Designing a helical minibinder against a putative aconitase subunit

A surface that mixes greasy side chains with polar and charged groups poses a chemical problem. Covering its nonpolar parts releases water and favors association, but any polar group covered along with them needs a new partner in place of the water it loses. The site considered here, on putative aconitase subunit 2 from Bacillales, is such a mixture, and the binder is a helical miniprotein of 88 residues. All the structures described are computed models, so every effect on binding is a prediction rather than a measurement.

The target sequence, which may be one domain of the protein: MNKIKNVIPIQKAFGDPITSDVVVLTGGFSPRYHLNRVTGEFSVEGHPIDGQKVSGKILVCDYARGGIAAGWALNMLKDKGFAPSALVFMKANPVMVQGAIFADIPIAEGFDEAYFELLKQSTRITLDAEKKQIIIES

The starting binder: SFREYLLRRIAKARRLLRELERSLGDGPRDREIREIIRVHRRILRKARHKLETVDEDDDEDREIMDLVNLAIIYIYYYIFEVVSILSQ

A model of the two together, with the target as the first chain:
């Protein structure tokens, strides 16, 4: 059976192309509150991903949240090898964008909310910043 | 240190802006972007120079570092915006 390839357009992106497992987190994302910098695990009480490793995941969220310290936290996580492999938002913010670009974490903004359910059902995606698209691999 | 963190981010932003400037053509949009890039590179150069003499424990110098931090954030966001525009 052939895998069906779906393409999701995005409005803005920066970074090298990356293919990885996907994790979808509805609502606002804050690296200080949703990621555990001691264990390298997601810290999302009541969510199925709670306690899973952050590394090797492309994180898809509604919006970026948190103040100036969020960018610093992302850089600290990257230095420890605990950062997500990429960040994808419907709506990012300057702090998260700066943090991601500085830490060499691919980042994207602006997929249509209609794609949220498709992304939740996906297991692996490719973020192609140059073509400004997400490809569902499985 | 916070000062060292700012300096590292300035250095990377300057490299990204140089690369972006080299990728520009000669169209009217490209000329506008080039001008803004040069303004941002000048801001980063001045910020780096100011950071050479800051005392992280001094209240006035801490305010300078906070302003530099904010400028860095928005320059990175500008890079994000322009790269996305140029890939269309």
């Amino acid at each position: 059976m052939n895998k069906i390839k779906n393409v999701i357009p995005i409005q803005k992106a920066f970074g090298d192309p990356i293919t990885s497992d996907v994790v979808v987190l509805t609502g606002g994302f804050s690296p200080r509150y949703h990621l555990n910098r001691v264990t390298g695990e997601f810290s999302v009480e009541g969510h199925p991903i709670d306690g899973q490793k952050v590394s090797g995941k492309i994180l898809v969220c509604d919006y970026a949240r948190g103040g100036i310290a969020a960018g610093w936290a992302l850089n600290m996580l990257k230095d420890k090898g605990f950062a997500p492999s990429a960040l994808v938002f419907m709506k990012a913010n300057p702090v998260m964008v700066q943090g991601a670009i500085f830490a060499d974490i691919p980042i994207a903004e602006g997929f249509d909310e209609a794609y949220f359910e498709l992304l939740k059902q996906s297991t692996r995606i490719t973020l192609d910043a140059e073509k400004k698209q997400i490809i569902i691999e499985s | 240190s916070f000062r060292e963190y700012l300096l590292r981010r300035i250095a990377k932003a300057r490299r990204l802006l140089r690369e972006l400037e080299r990728s520009l053509g000669d169209g009217p949009r490209d000329r506008e972007i080039r001008e803004i890039i040069r303004v941002h590179r000048r801001i980063l150069r001045k910020a780096r120079h100011k950071l050479e003499t800051v005392d992280e424990d001094d209240d006035e110098d801490r305010e300078i570092m906070d302003l530099v931090n904010l400028a860095i954030i928005y320059i990175y966001y500008y890079i994000f915006e322009v790269v996305s525009i140029l890939s269309q």

The binder meets the target with its first and third helices. The first lies mainly against the target's Trp72, Gln98 and Phe102. The third runs from the target helix bearing Pro94, Val97 and Ile101 across to a target strand bearing Lys12, Ala13 and Phe14. Each trial makes a substitution in the template, meaning the best design so far, and is judged against it.

Trial 1 makes the substitution Y77D in the third helix, where the binder's Tyr77 rests against the target's Pro94 and Val97. Introducing Y77D sharply lowers the predicted affinity, and the starting design remains the template. The variant cannot be placed reliably on the target, so its contacts are unknown. A reasonable inference is that losing the ring and bringing a charge up to nonpolar side chains are both costly.

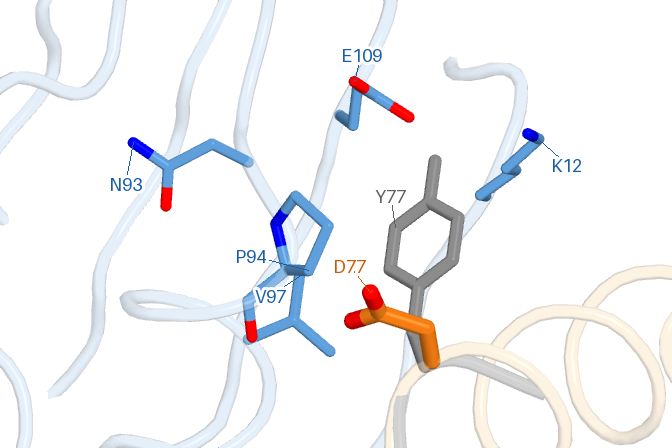
Y77D laid onto the template's pose near the target's Pro94 and Val97, with the old side chain in gray, the new one in orange and target residues in blue. Here and below, any dashes link polar atoms that lie close in one sampled model; some don't hold up in repeat predictions, and the text doesn't count them.

Trial 2 makes S87N in the binder's tail, where Ser87 only grazes the target's Glu130 and Lys132. The predicted consequence for complex formation is a gain, and this variant becomes the template. Asn87 settles against the target's Glu130, probably because the longer amide side chain spans a gap that serine leaves open.

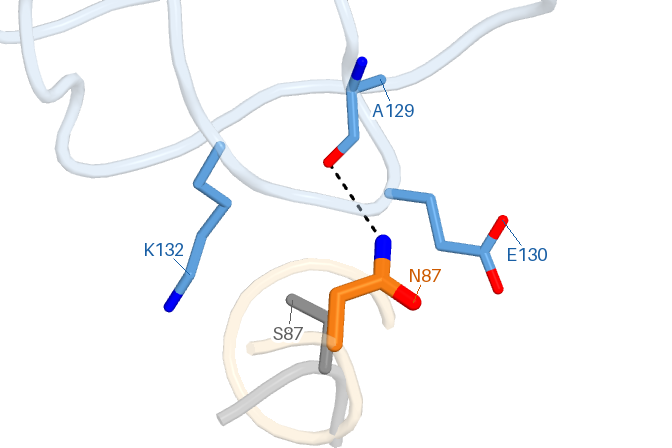
S87N beside the target's Ala129, Glu130 and Lys132.

Trial 3 makes Y76H in the third helix, where the binder's Tyr76 lies against the target's Gln98, Ile101 and Phe102. Y76H is expected to render the binder far less potent, and it is set aside. His76 no longer reaches the target's Phe102. The binder's Lys12 also loses its hydrogen bonds to the target backbone at Ile101 and Phe102, and the binder's Phe80 parts from Ile101. The smaller, more polar ring seems to loosen the whole neighborhood.

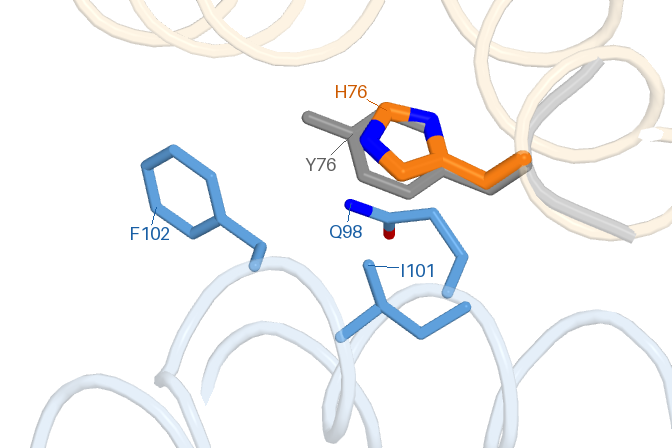
Y76H with the target's Gln98, Ile101 and Phe102.

Trial 4 makes E32R in the second helix, where the binder's Glu32 has no lasting contact with the target. The E32R mutant is predicted to bind more avidly, so the template now carries both S87N and E32R. Arg32 makes no lasting contact either, which leaves the gain unexplained by the interface. Reversing the charge might affect the binder's own fold or its long-range electrostatics.

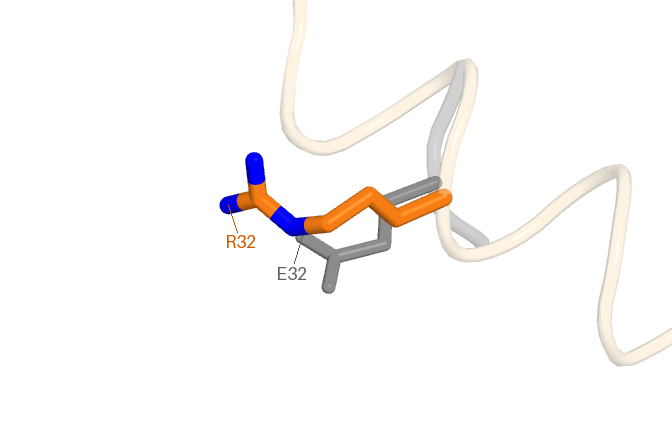
E32R on the binder, with no target residue near enough to draw.

Trial 5 makes F80M in the third helix. The binder's Phe80 sits among the target's Lys12, Ala13, Phe14, Val97, Ile101 and Glu109, touching both strands and helix. Introducing F80M lowers the computed affinity, and the template stands. Met80 trades the target's Ile101 and Glu109 for Ile107 and Ala108, while the binder's Glu81 stops packing against the target's Lys12. Methionine is still nonpolar, but a flexible chain probably fills this space less well than a broad, rigid ring.

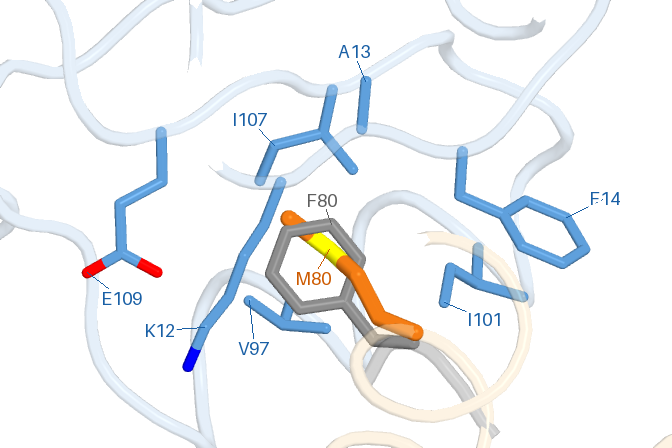
F80M among the target's Lys12, Phe14, Val97, Ile101 and Ile107.

Trial 6 makes I79L in the third helix, where the binder's Ile79 leans on the target's Phe14. The modeled result is no real difference in complex formation, and the template keeps isoleucine. Leu79 only brushes that ring. Meanwhile the binder's Phe80 picks up the target's Ile107, and the binder's Glu81 loses its packing against the target's Lys12. These shifts may cancel, or each may matter little.

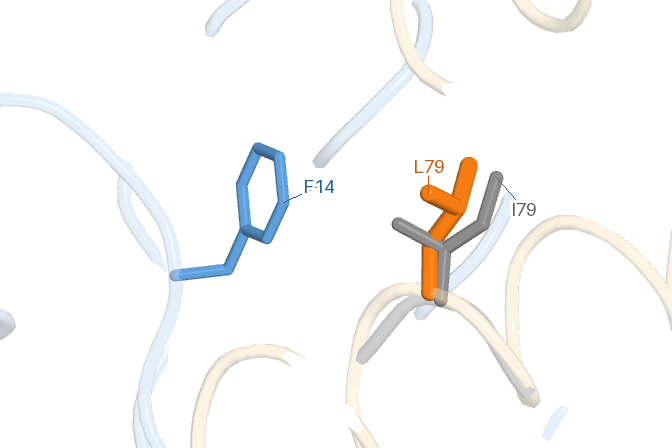
I79L next to the target's Phe14.

Trial 7 makes F80L, again replacing the binder ring that bridges the target's strands and helix. F80L is predicted to leave the binder far less potent, and it is not kept. Leu80 holds on to the target's Lys12, Ala13, Phe14 and Val97 but loses Ile101 and Glu109. A new hydrogen bond from the binder's Tyr77 to the target's Glu109 does not make up for this. Leucine has a shorter reach than methionine, which may be why it fares worse.

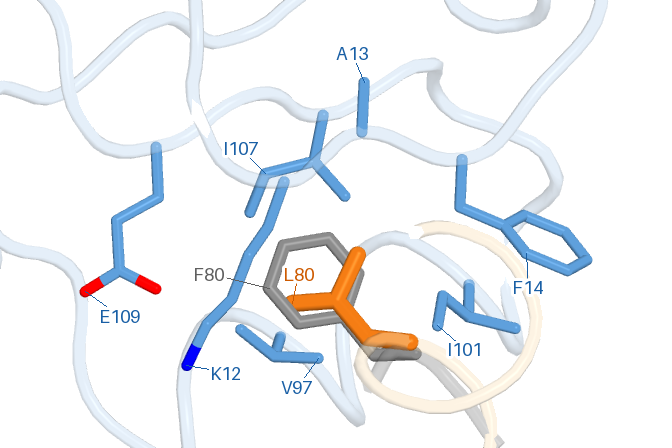
F80L among the target's Phe14, Val97, Ile101 and Glu109.

Trial 8 makes I73N in the third helix, where the binder's Ile73 covers the target's Pro94, Val95 and Gln98. The I73N mutant is expected to bind far less avidly than the template, which stays as it is. Asn73 touches only the target's Gln98. Asparagine is not much smaller than isoleucine, but its amide prefers water or a hydrogen-bonding partner, so it is probably a poor cover for proline and valine.

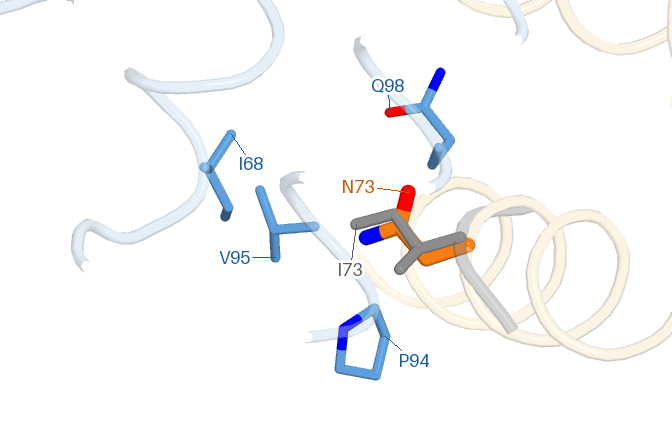
I73N with the target's Ile68, Pro94, Val95 and Gln98.

Trial 9 makes V83L near the end of the third helix, where the binder's Val83 meets the target's Phe14. Introducing V83L greatly lowers the predicted affinity, so valine stays. Leu83 still meets the same ring, but the binder's Asn87 comes away from the target's Glu130. The larger side chain may act as a wedge that lifts the tail. A substitution can preserve chemistry and still have an unsuitable shape.

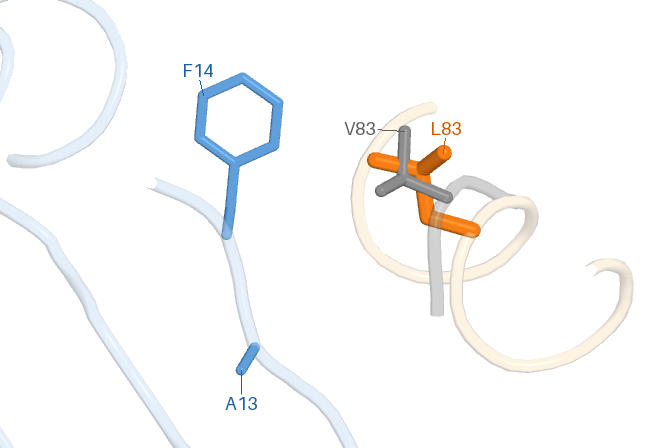
V83L beside the target's Ala13 and Phe14.

Trial 10 makes R9Q in the first helix. The binder's Arg9 hydrogen-bonds to the target's Gln98 and lies along both that residue and the target's Phe102. For complex formation the prediction is a loss, and the template is unchanged. Gln9 keeps these interactions, the binder's Asn69 adds a hydrogen bond to the target's Gln98, and the binder's Phe80 reaches the target's Ile107. The contacts therefore do not explain the loss, though arginine's charge or length may matter.

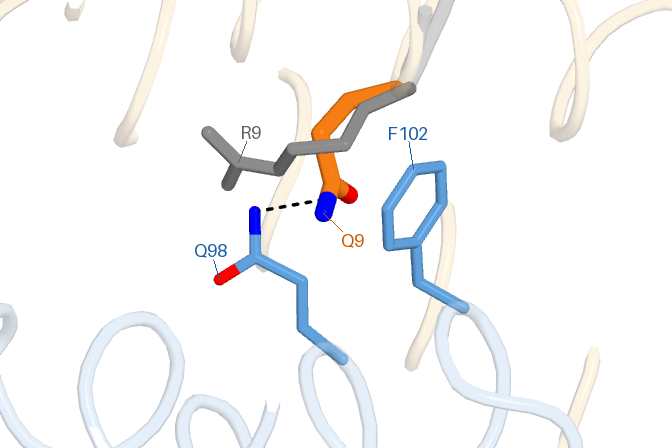
R9Q with the target's Gln98 and Phe102.

Trial 11 makes S1G at the binder's amino terminus, where Ser1 has no stable contact with the target. S1G is expected to leave the binder about equally potent, and it is not carried forward. Gly1 also stays free of the target, as seems natural for a loose chain end.

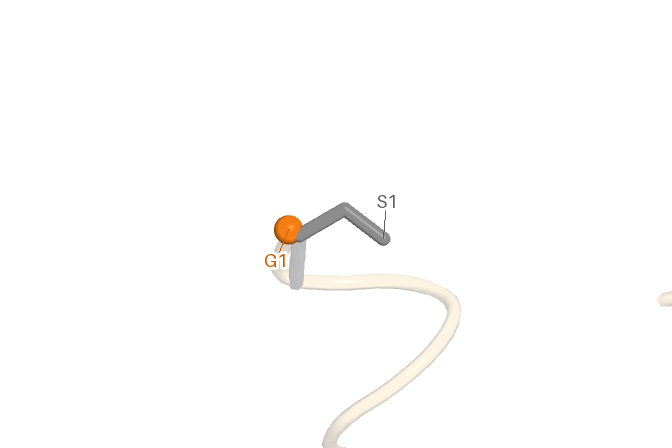
S1G on the binder, with no target residue close enough to show.

Trial 12 makes F80N, exchanging the binder ring that lies between the target's Phe14, Val97 and Ile101. The F80N mutant is predicted to bind far less avidly, and the template keeps phenylalanine. No dependable pose emerges for this variant. A short amide would likely leave nonpolar surface uncovered while giving up its own contact with water.

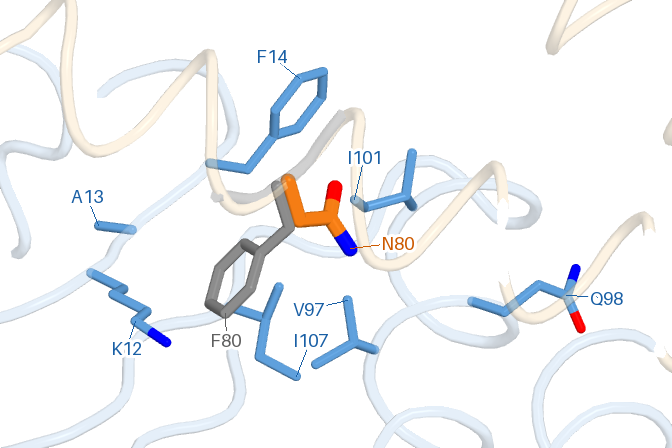
F80N laid onto the template's pose among the target's Phe14, Val97, Ile101 and Ile107.

Trial 13 makes Q88G at the carboxyl terminus, where the binder's Gln88 skims the target's Glu130, Lys131 and Lys132. Introducing Q88G keeps the computed affinity about where it is, and the template stands. Gly88 retains only a faint touch on the target's Lys132, suggesting that the glutamine side chain contributes little.

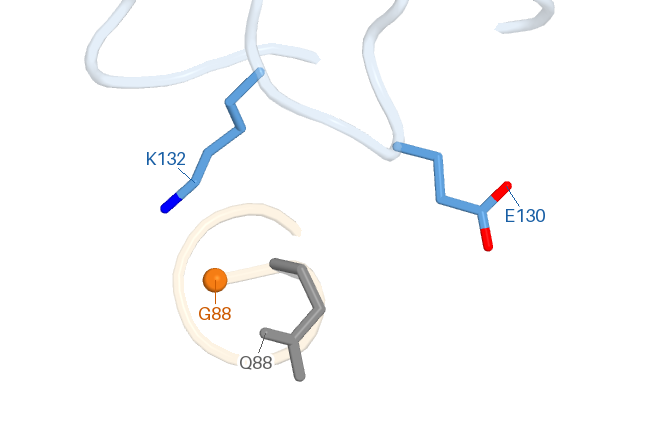
Q88G near the target's Glu130 and Lys132.

Trial 14 makes Y5L in the first helix, where the binder's Tyr5 lies against the target's Trp72, Asn75 and Phe102. The modeled effect on complex formation is a loss, so tyrosine stays. Leu5 reaches only the target's Trp72, and the binder's Arg9 loses its hydrogen bond to the target's Gln98. The long aromatic side chain probably spans this patch better and may help hold the neighboring arginine in place.

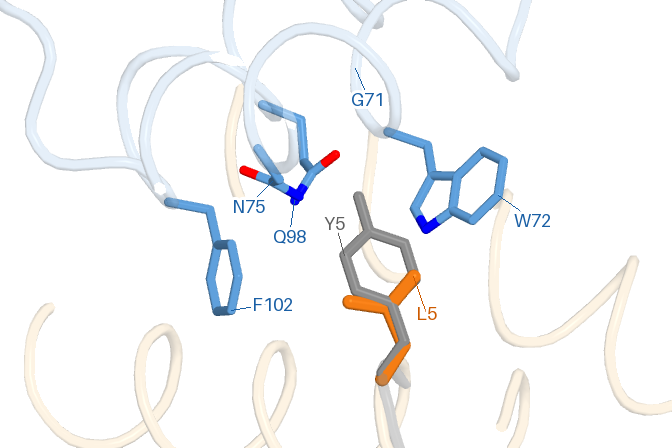
Y5L with the target's Trp72, Asn75, Gln98 and Phe102.

Trial 15 makes Y76T, replacing the binder tyrosine that covers the target's Gln98, Ile101 and Phe102. Y76T is predicted to render the binder much less potent, and it is dropped. Thr76 still touches those residues, and the binder's Ile72 now meets the target's Phe102. However, the binder's Tyr5 and Arg8 both leave Phe102, and the binder's Lys12 loses its hydrogen bond to that residue's backbone. Together with Y76H, this suggests that the full tyrosine side chain supports the way the first helix sits on the target.

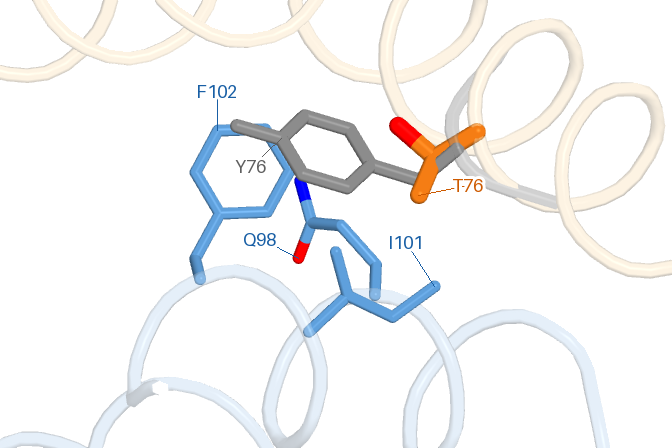
Y76T against the target's Gln98, Ile101 and Phe102.

Trial 16 makes Y77S, where the binder's Tyr77 lies over the target's Pro94 and Val97. The Y77S mutant is expected to bind less avidly than the template, which is retained. Ser77 hardly reaches either residue. The loss is milder than with aspartate, consistent with one cost for removing the ring and a further cost for adding a negative charge.

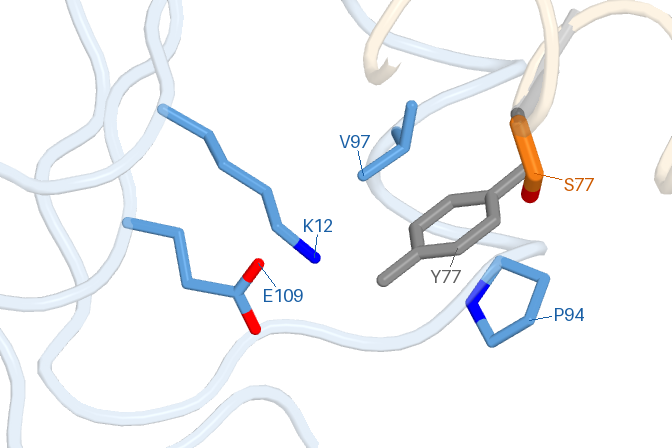
Y77S near the target's Lys12, Pro94, Val97 and Glu109.

Trial 17 makes F80S, where the binder's Phe80 joins the target's Phe14 strand to its Val97 and Ile101 helix. Introducing F80S steeply lowers the predicted affinity, and the template does not change. The model finds no trustworthy placement for the variant. Serine probably offers neither the bulk nor the nonpolar surface that this position needs.

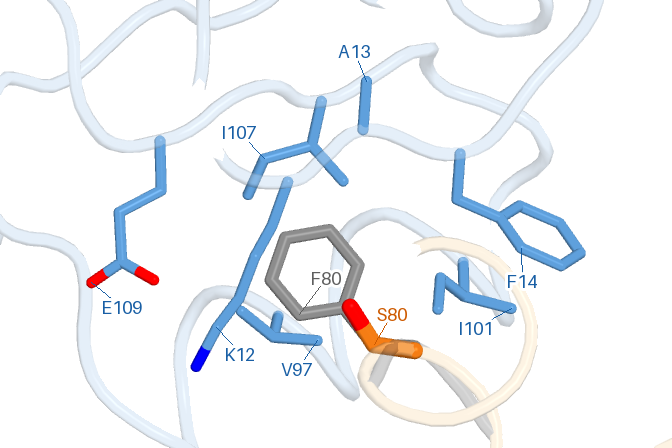
F80S laid onto the template's pose among the target's Phe14, Val97, Ile101 and Glu109.

Trial 18 makes I79V, where the binder's Ile79 touches the target's Phe14. The computed consequence for complex formation is essentially no difference, and isoleucine stays. Val79 only grazes the ring, much as leucine does, so close packing here appears dispensable.

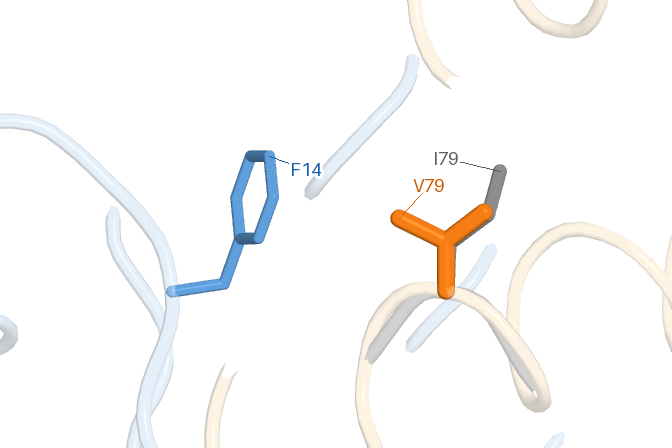
I79V beside the target's Phe14.

The best design overall is the starting binder with E32R and S87N: SFREYLLRRIAKARRLLRELERSLGDGPRDRRIREIIRVHRRILRKARHKLETVDEDDDEDREIMDLVNLAIIYIYYYIFEVVSILNQ

It is predicted to bind far better than the starting design, and its interface is modeled with confidence. In this complex the binder's Asn87 both rests on the target's Glu130 and hydrogen-bonds to the backbone of the target's Ala129.

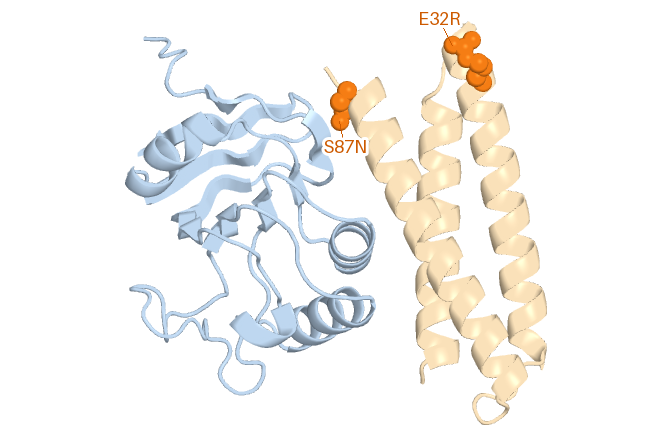
The whole final complex, with the target in pale blue, the binder in pale orange and the side chains changed by E32R and S87N as orange spheres.

Against this target, the predictions favor an aromatic and nonpolar face on the binder's third helix. They favor phenylalanine at position 80 between the target's strands and helix, tyrosine at 76 over the target's Gln98, Ile101 and Phe102, and isoleucine at 73 with tyrosine at 77 around the target's Pro94. At binder position 83, compact valine suits the target's Phe14 much better than leucine. On the first helix they favor Tyr5 and Arg9, with the binder's Lys12 left able to reach the target backbone. Outside this core, they prefer asparagine at 87 and arginine at 32, the latter for reasons the contacts do not reveal.

Binder position 79 accepts leucine or valine, and either terminus accepts glycine, with little predicted effect. The things to avoid are smaller or more polar side chains at 73, 76, 77 and 80, a negative charge at 77, and extra bulk at 83.